# Design review: an antibody Fv against RelE

The binder covered a face of beta strands and a neighbouring loop on RelE, a possible toxin-antitoxin stability system protein. The strands offered a hydrophobic patch bordered by arginines and acidic residues.

Target sequence: MKYDVEYSKTAVNTIKKMNSSTSKLIRTWIEKNLINTENPRIKGKALTSDLKGLWRYRVGDYRILAEIQDNKIVILILD

Starting design: VH: QVQLQQPGAELVKPGASVKLSCKASGYTSLAYISNWVKQRPGQGLEWIGNIFAFNLKTNYNEKFKRKATLTVDTSSSTAYMQLSSLTSDDSAVYYCVRVDVFEEENSYWGQGTLVTVSA VL: DIVMTQAAPSVSVTPGESVSISCRSSKSLDSPIRPIGLYWFLQRPGQSPQLLIYRVSNRASGVPDRFSGSGSGTAFTLRISRVEAEDVGVYYCLQSLDGTSTFGAGTKLELK

Structure prediction before any mutation:
Amino acid sequence: MKYDVEYSKTAVNTIKKMNSSTSKLIRTWIEKNLINTENPRIKGKALTSDLKGLWRYRVGDYRILAEIQDNKIVILILD
Amino acid sequence: QVQLQQPGAELVKPGASVKLSCKASGYTSLAYISNWVKQRPGQGLEWIGNIFAFNLKTNYNEKFKRKATLTVDTSSSTAYMQLSSLTSDDSAVYYCVRVDVFEEENSYWGQGTLVTVSA
Amino acid sequence: DIVMTQAAPSVSVTPGESVSISCRSSKSLDSPIRPIGLYWFLQRPGQSPQLLIYRVSNRASGVPDRFSGSGSGTAFTLRISRVEAEDVGVYYCLQSLDGTSTFGAGTKLELK
């Protein structure tokens, strides 16, 4: 089972405001680790208390909040 | 420094509705969950529900599903709870609580709004 | 619904000594993929509650190391060593297993 990646409007706007090297670092990490992955959870941590499908990841100095859905990972916040 | 600002008190009549506000200052992220907690005088804490600012999903304690409606205005960093069909049982202090999903070691509490339901 | 039981409504302790406060859940809070969502709060007289412990055993920001949490499954404990006057208040546990949360009834800490 492979997962597709989608970006929220908020995440797209955050990426557009980044400098090109930071943006490339984050997009390259997502392409390598999340796009077409069979295990979207292996590089991340679940949120404990309030949502079952929410996962967080760390890429350099940035943190990613994502929701793992059926066959899809939705990138919600890049922070 | 993060602060949650709630009105100190609301005096309302039975059968009416009230909308409680909780405005954050010193907090700029959308990666938060707003919770609401009820405490009747001399009683313990009851969790009412929460709302996720990043996808607007809500979860409610079943006891409050037909009593409370949670919303958030992310542009002003303000959470709201509407309480409907008020009775004397709704007289309580209502706290808003904000949890950052990346920084779980912090839990921000407002000072509470005292709602008094009186004829 | 998960019921959280704090069997002792109050505990009394001599300043400088230690005390433990228990919390039990009606259902195991263990999860194969998520950390246990078990939290402890303190409400001092006249104040809003404050977070003490998150995820069973992690101290919140600014909480001294004399507060510690432990437990798994259905049984959880908050331990307070070297109790001070500022520790007086009501202690609540909270579970957050499946998107909703439930508080225990609270345990009041009093000084002898």

All structures and binding outcomes were computed, and none was measured experimentally. Numbering runs sequentially along each chain rather than following an antibody scheme.

At the start, heavy-chain F54 lay on target L54, L65, L76 and I77, while heavy-chain CDR-H3 engaged target R56 and R63. The light chain met the loop at target A46 and S49. Each mutant was made from the baseline, the best design so far, and compared with it. Replacements were carried forward only where stated.

## 1. Light-chain position 100

For T to K at light-chain position 100, predicted binding stayed about level. Neither side chain held a steady target contact from this CDR-L3 site. Heavy-chain F52 lost its contact with target D50, at no evident cost.

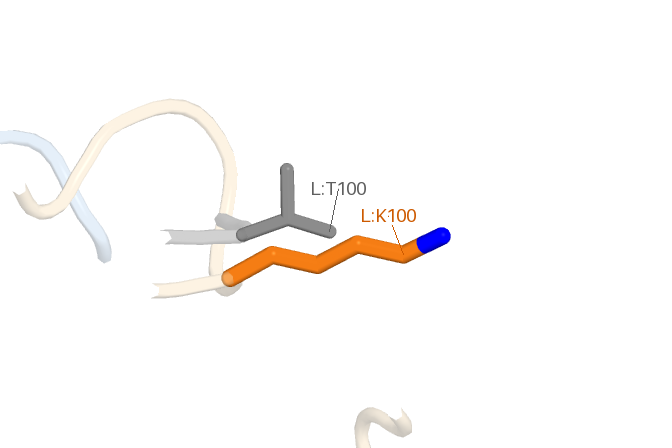
T to K at light-chain position 100 is shown with the old side chain gray and the new orange; target residues, blue in close-ups, were too distant to draw. The close-ups each come from a single predicted structure, whose polar contacts are dashed; the text goes by what most predictions agree on, which may be fewer bonds.

## 2. Heavy-chain position 102

In simulations, the mutant with F to D at heavy-chain position 102 bound about as favorably as the baseline. The CDR-H3 ring had rested against target R56, R63, I64, L65 and D79. Aspartate instead formed salt bridges with target R56, R58 and R63, and surrounding polar contacts rearranged. Charge pairing apparently compensated for the lost packing.

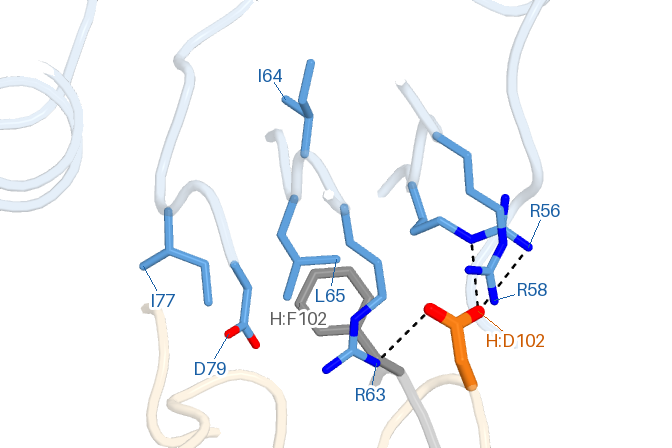
F to D at heavy-chain position 102 is shown with target R56, R58, R63 and L65.

## 3. Heavy-chain position 54

The verdict on F to H at heavy-chain position 54 was weaker predicted binding. In CDR-H2, histidine still met target L76 and I77 but lost L54 and L65, and heavy-chain K57 lost its salt bridge to target E67. The smaller, more polar ring probably covered the hydrophobic patch less well.

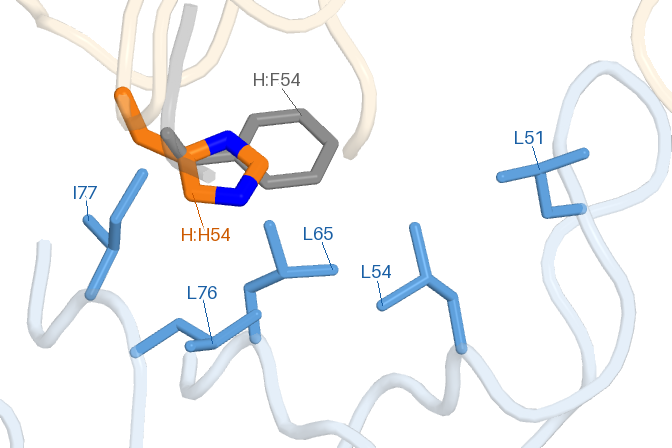
F to H at heavy-chain position 54 is shown with target L54, L65, L76 and I77.

## 4. Heavy-chain positions 30 and 52

L to D at heavy-chain position 30 with F to Y at heavy-chain position 52 gave little change in computed affinity. Aspartate only grazed target I77, where leucine had packed, but heavy-chain A31 took up that contact, perhaps compensating. The ring at position 52 exchanged target D50 for target L54.

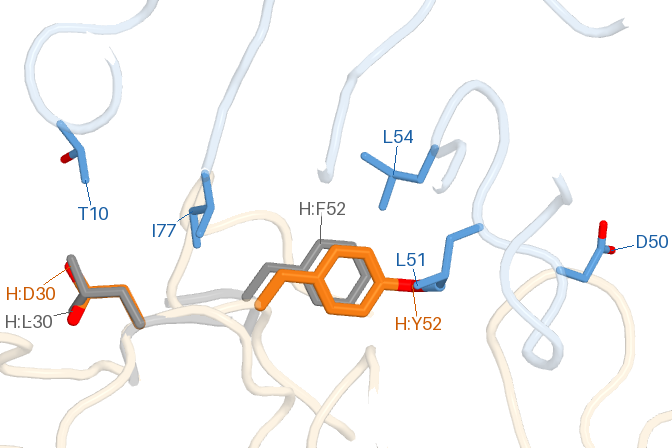
L to D at heavy-chain position 30 and F to Y at 52 are shown with target D50, L54 and I77.

## 5. Heavy-chain positions 57 and 102

With K to L at heavy-chain position 57 and F to I at heavy-chain position 102, predicted binding fell sharply. The pair removed both the charge that met target E67 and the ring beside target R56 and R63. The mutant could not be placed reliably on the target, leaving its contacts unknown, and this result alone could not apportion the loss.

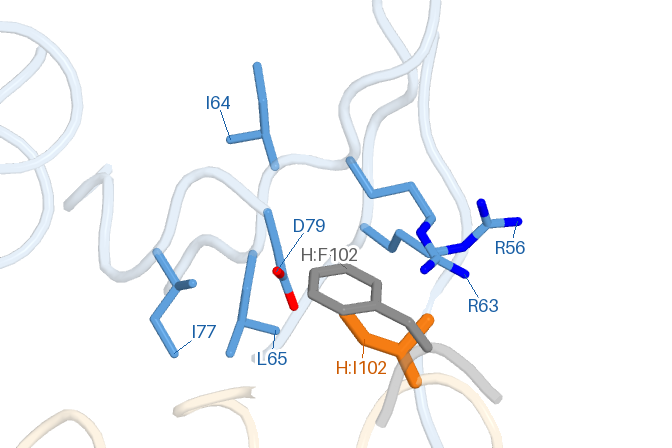
F to I at heavy-chain position 102 is shown with target R56, R63 and L65.

## 6. Heavy-chain position 102

In the modelled complex, the mutant with F to L at heavy-chain position 102 bound about as well as the baseline. Leucine retained target R56, R63, L65 and D79, and its backbone hydrogen-bonded to R63. This coverage seemed sufficient without an aromatic ring, although polar contacts to target R56 and E67 were lost elsewhere.

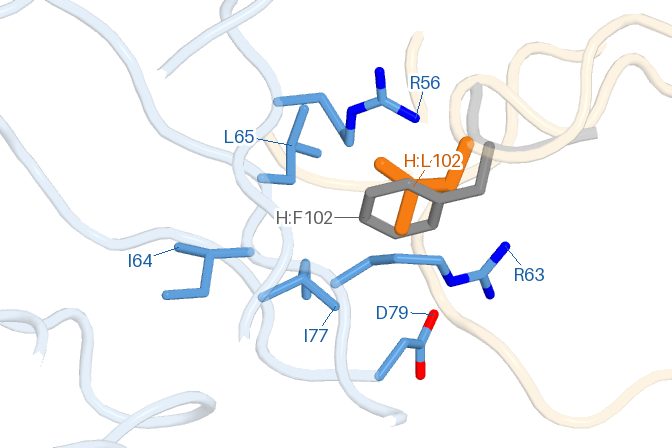
F to L at heavy-chain position 102 is shown with target R56, R63, L65 and D79.

## 7. Heavy-chain position 102

Taken alone, F to I at heavy-chain position 102 was predicted to weaken binding. Isoleucine kept target R56 and R63 but lost I64, L65 and D79. Branched close to the backbone, it apparently offered neither leucine's reach nor aspartate's charge pairing. The loss was smaller than in mutant 5, suggesting that replacing heavy-chain K57 had added to the damage there.

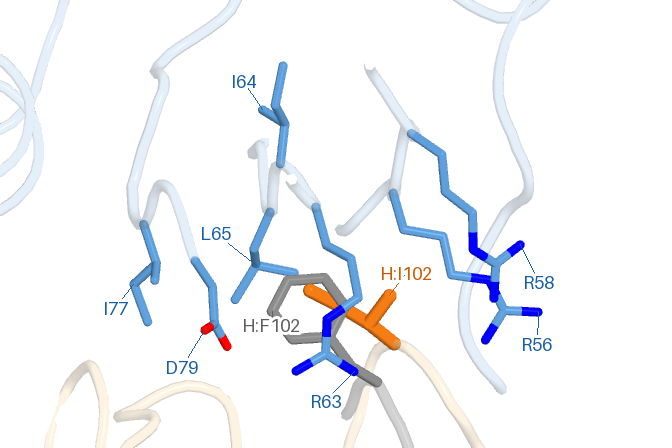
F to I at heavy-chain position 102 is shown with target R56, R58, R63 and L65.

## 8. Light-chain position 58

N to D at light-chain position 58 brought a gain in predicted affinity and entered the baseline. Neither residue steadily touched the target from CDR-L2, so contacts did not explain the gain. Longer-range attraction to the target's basic residues was one possibility.

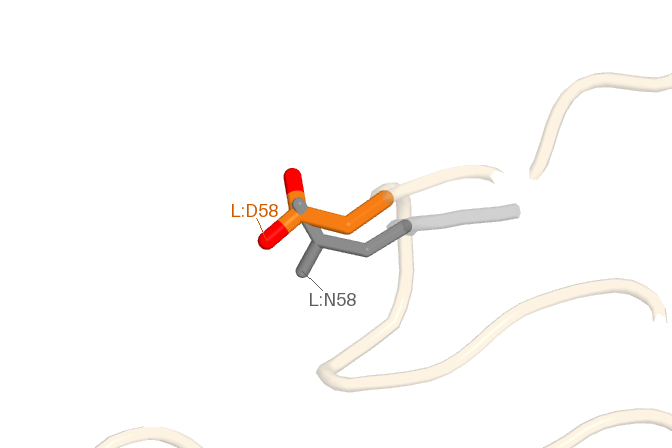
N to D at light-chain position 58 is shown, with no target residue near enough to draw.

## 9. Light-chain positions 34 and 97

With R to H at light-chain position 34 and L to F at light-chain position 97, predicted binding rose, and both were carried forward. In CDR-L1, histidine kept arginine's contact with target A46, added D50 and hydrogen-bonded to the backbone of target L47. In CDR-L3, phenylalanine brushed target D50, whereas leucine had made no lasting contact. A closer fit to the loop probably helped, but neither replacement was tested alone.

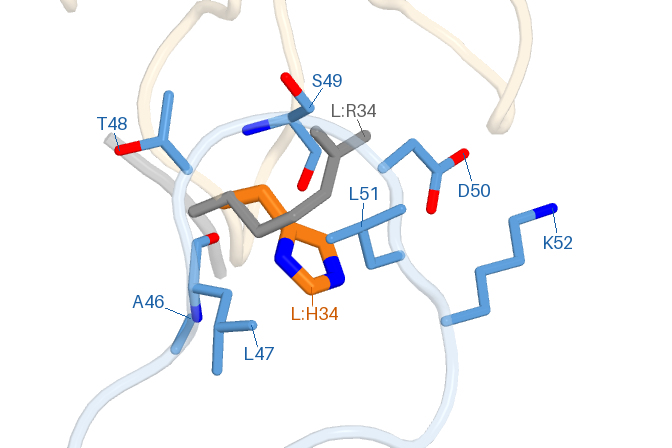
R to H at light-chain position 34 is shown with target A46, L47 and D50.

## 10. Heavy-chain position 54 and light-chain position 96

In simulations, the mutant with F to A at heavy-chain position 54 and S to Y at light-chain position 96 bound far less favorably than the baseline. Alanine retained only I77 of the target's hydrophobic patch, while tyrosine leaned on target S49, which serine had grazed. Uncovering the patch was a plausible cause, consistent with mutant 3, though tyrosine may have contributed.

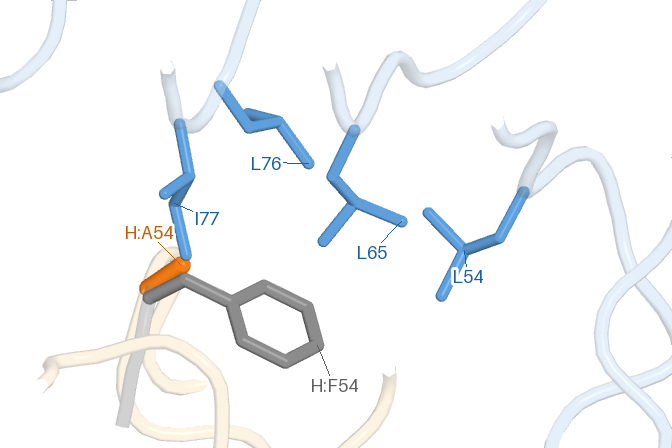
F to A at heavy-chain position 54 is shown with target L54, L65, L76 and I77.

## 11. Light-chain positions 31 and 100

The verdict on S to D at light-chain position 31 with T to K at light-chain position 100 was better predicted binding, and both joined the baseline. Aspartate skimmed target L51, where serine had held no steady contact, and position 100 still had no partner. Light-chain D98 gained a backbone-to-backbone hydrogen bond with target S49, suggesting an indirect benefit. Lysine's neutrality in mutant 1 pointed toward aspartate or the combination, although that test used an earlier baseline.

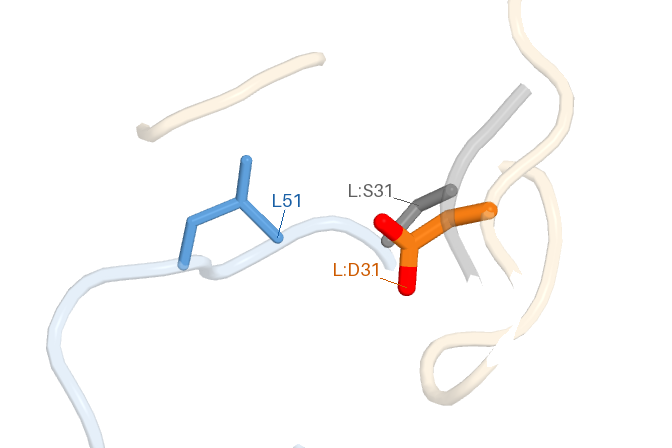
S to D at light-chain position 31 is shown with target L51.

## 12. Heavy-chain position 104 and light-chain position 33

E to N at heavy-chain position 104 with I to T at light-chain position 33 gave a loss in computed affinity. Glutamate had hydrogen-bonded to target T48 and formed a salt bridge with target R56, whereas neutral asparagine merely brushed T48. Threonine loosened isoleucine's packing against target W55. Either loss could have mattered.

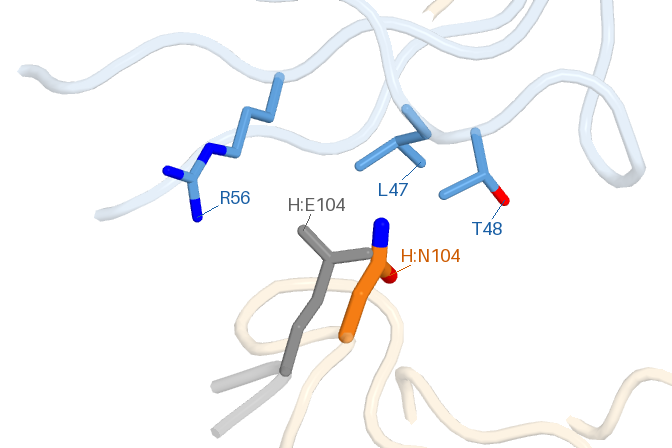
E to N at heavy-chain position 104 is shown with target L47, T48 and R56.

## 13. Heavy-chain position 59 and light-chain position 35

With N to E at heavy-chain position 59 and P to L at light-chain position 35, predicted binding dropped. Previously unengaged, position 59 gained a salt bridge with target K52. Leucine, however, loosened proline's packing on target T48, and light-chain positions 35 and 98 lost their backbone hydrogen bonds to target S49. Proline's rigidity may have supported a network worth more than the new bridge.

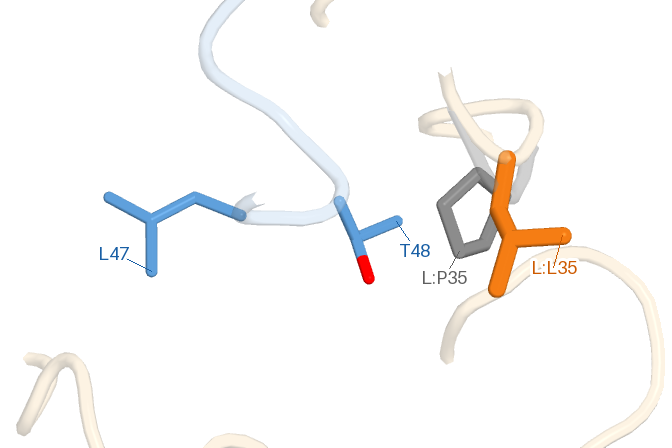
P to L at light-chain position 35 is shown with target L47 and T48.

## 14. Heavy-chain positions 29 and 54

As modelled, the mutant with S to N at heavy-chain position 29 and F to W at heavy-chain position 54 bound less favorably than the baseline. Asparagine touched target D79 without serine's hydrogen bond. Tryptophan kept target L54, L65 and I77 but lost L76. The larger ring may have fitted poorly, though its effect was not isolated.

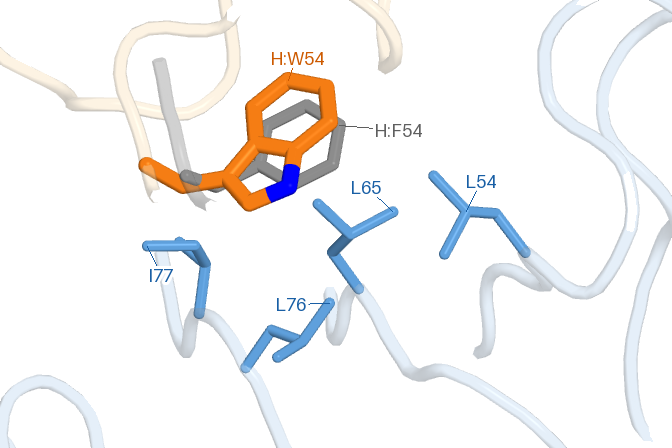
F to W at heavy-chain position 54 is shown with target L54, L65, L76 and I77.

## 15. Heavy-chain position 104 and light-chain position 31

The upshot of E to L at heavy-chain position 104 with D to V at light-chain position 31 was worse predicted binding. Leucine rested on target T48 but could reproduce neither glutamate's hydrogen bond there nor its salt bridge to target R56. Valine met target S49 instead of grazing L51. The new packing apparently did not make up for the removed carboxylates.

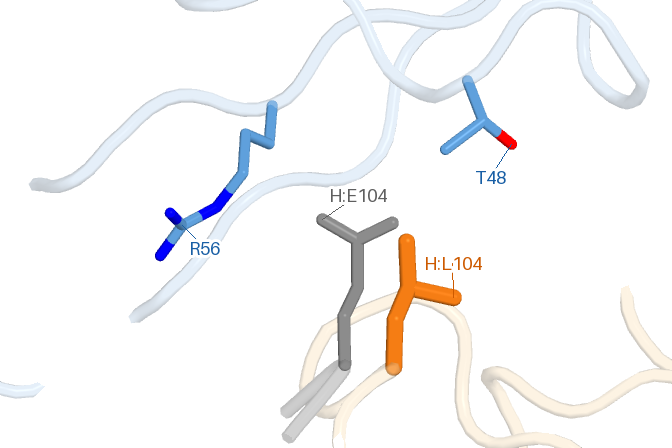
E to L at heavy-chain position 104 is shown with target T48 and R56.

## 16. Heavy-chain position 57 and light-chain position 55

K to R at heavy-chain position 57 with R to D at light-chain position 55 produced a loss in predicted affinity. The new arginine kept the salt bridge to target E67 and added another to target D50. Aspartate removed a like-charge approach to target R56 and grazed T48. These seemingly favorable contacts did not explain the result, although heavy-chain F102 did lose target D79.

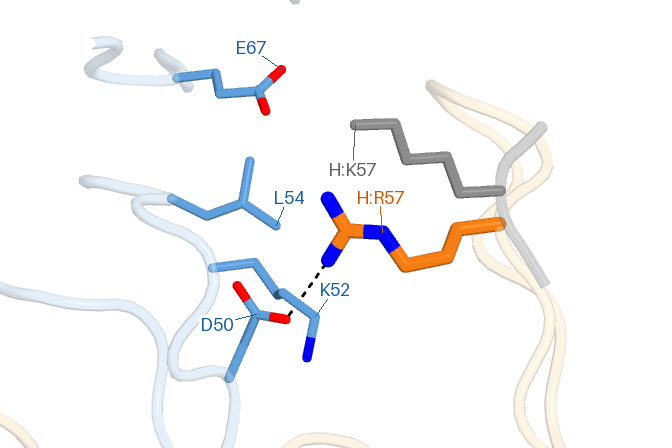
K to R at heavy-chain position 57 is shown with target D50, K52 and E67.

## 17. Heavy-chain position 104 and light-chain position 97

With E to G at heavy-chain position 104 and F to L at light-chain position 97, predicted binding declined. Glycine gave up glutamate's bonds to target T48 and R56. Phenylalanine had by then settled against target L51, whereas the restored leucine only skimmed target S49 and D50. Both replacements plausibly contributed.

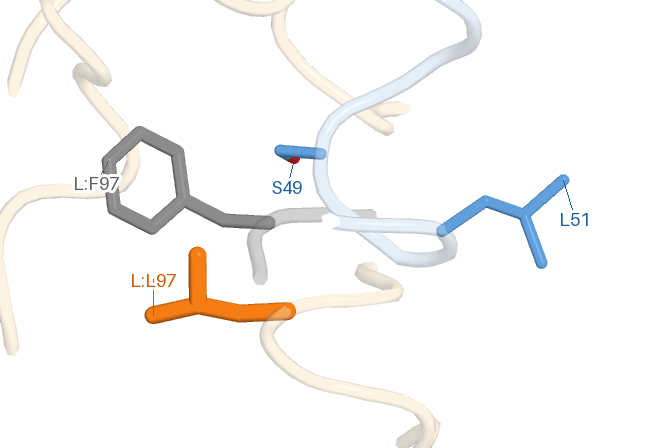
F to L at light-chain position 97 is shown with target S49 and L51.

## 18. Light-chain position 36

In simulations, the mutant with I to V at light-chain position 36 bound about as favorably as the baseline. Isoleucine had lightly touched target T48 and S49, and valine grazed only T48. Trimming so marginal a contact apparently mattered little.

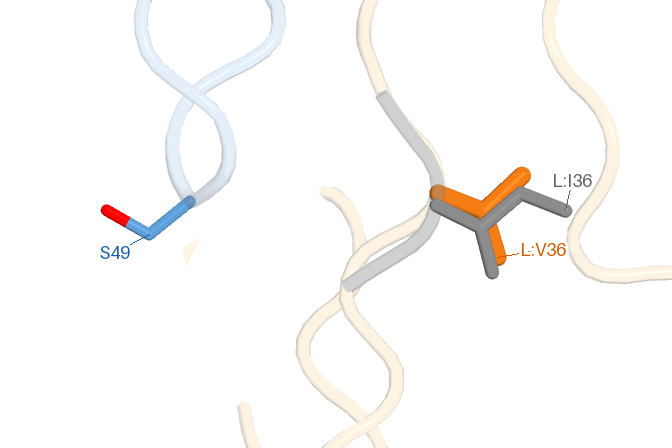
I to V at light-chain position 36 is shown with target S49.

## The best design

Mutant 11 was the best overall, with far better predicted binding than the start and a moderately confident interface model. All its replacements were at light-chain positions: S to D at 31, R to H at 34, N to D at 58, L to F at 97 and T to K at 100.

Final design: VH: QVQLQQPGAELVKPGASVKLSCKASGYTSLAYISNWVKQRPGQGLEWIGNIFAFNLKTNYNEKFKRKATLTVDTSSSTAYMQLSSLTSDDSAVYYCVRVDVFEEENSYWGQGTLVTVSA VL: DIVMTQAAPSVSVTPGESVSISCRSSKSLDDPIHPIGLYWFLQRPGQSPQLLIYRVSDRASGVPDRFSGSGSGTAFTLRISRVEAEDVGVYYCLQSFDGKSTFGAGTKLELK

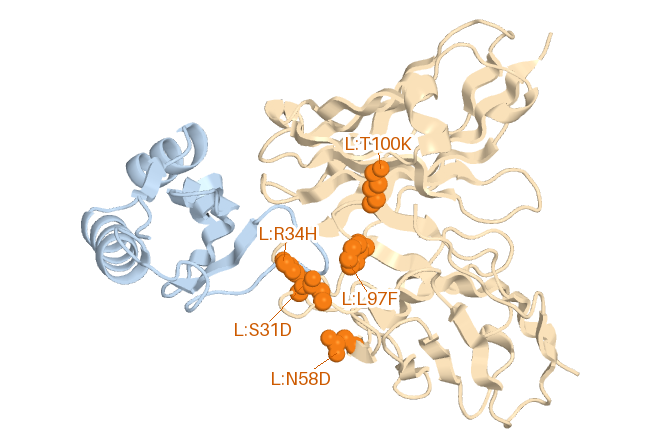
The whole final complex is shown with the target pale blue, the binder pale orange and side chains differing from the start as orange spheres.

## What this target wants

On the strands, the predictions favored phenylalanine at heavy-chain position 54, covering target L54, L65, L76 and I77. Heavy-chain position 102 accepted broad packing from F or L, or charge pairing from D. The best model also paired acidic heavy-chain E103 and E104 with target R63 and R56, and basic heavy-chain K57 with target E67.

Along the loop, the predictions favored rings at light-chain H34 and F97 beside target L51, with backbone hydrogen bonds to target S49 from light-chain P35, G37, S96 and D98. Acidic light-chain D58, and possibly D31, helped despite little or no direct contact.

The predictions argued most directly against H at heavy-chain position 54 and I at heavy-chain position 102. Paired replacements also cautioned, less conclusively, against A or W at heavy-chain position 54 and against giving up heavy-chain K57, heavy-chain E104 or light-chain P35. Overall, they favored preserving the hydrophobic fit and the loop's backbone bonds over adding peripheral salt bridges.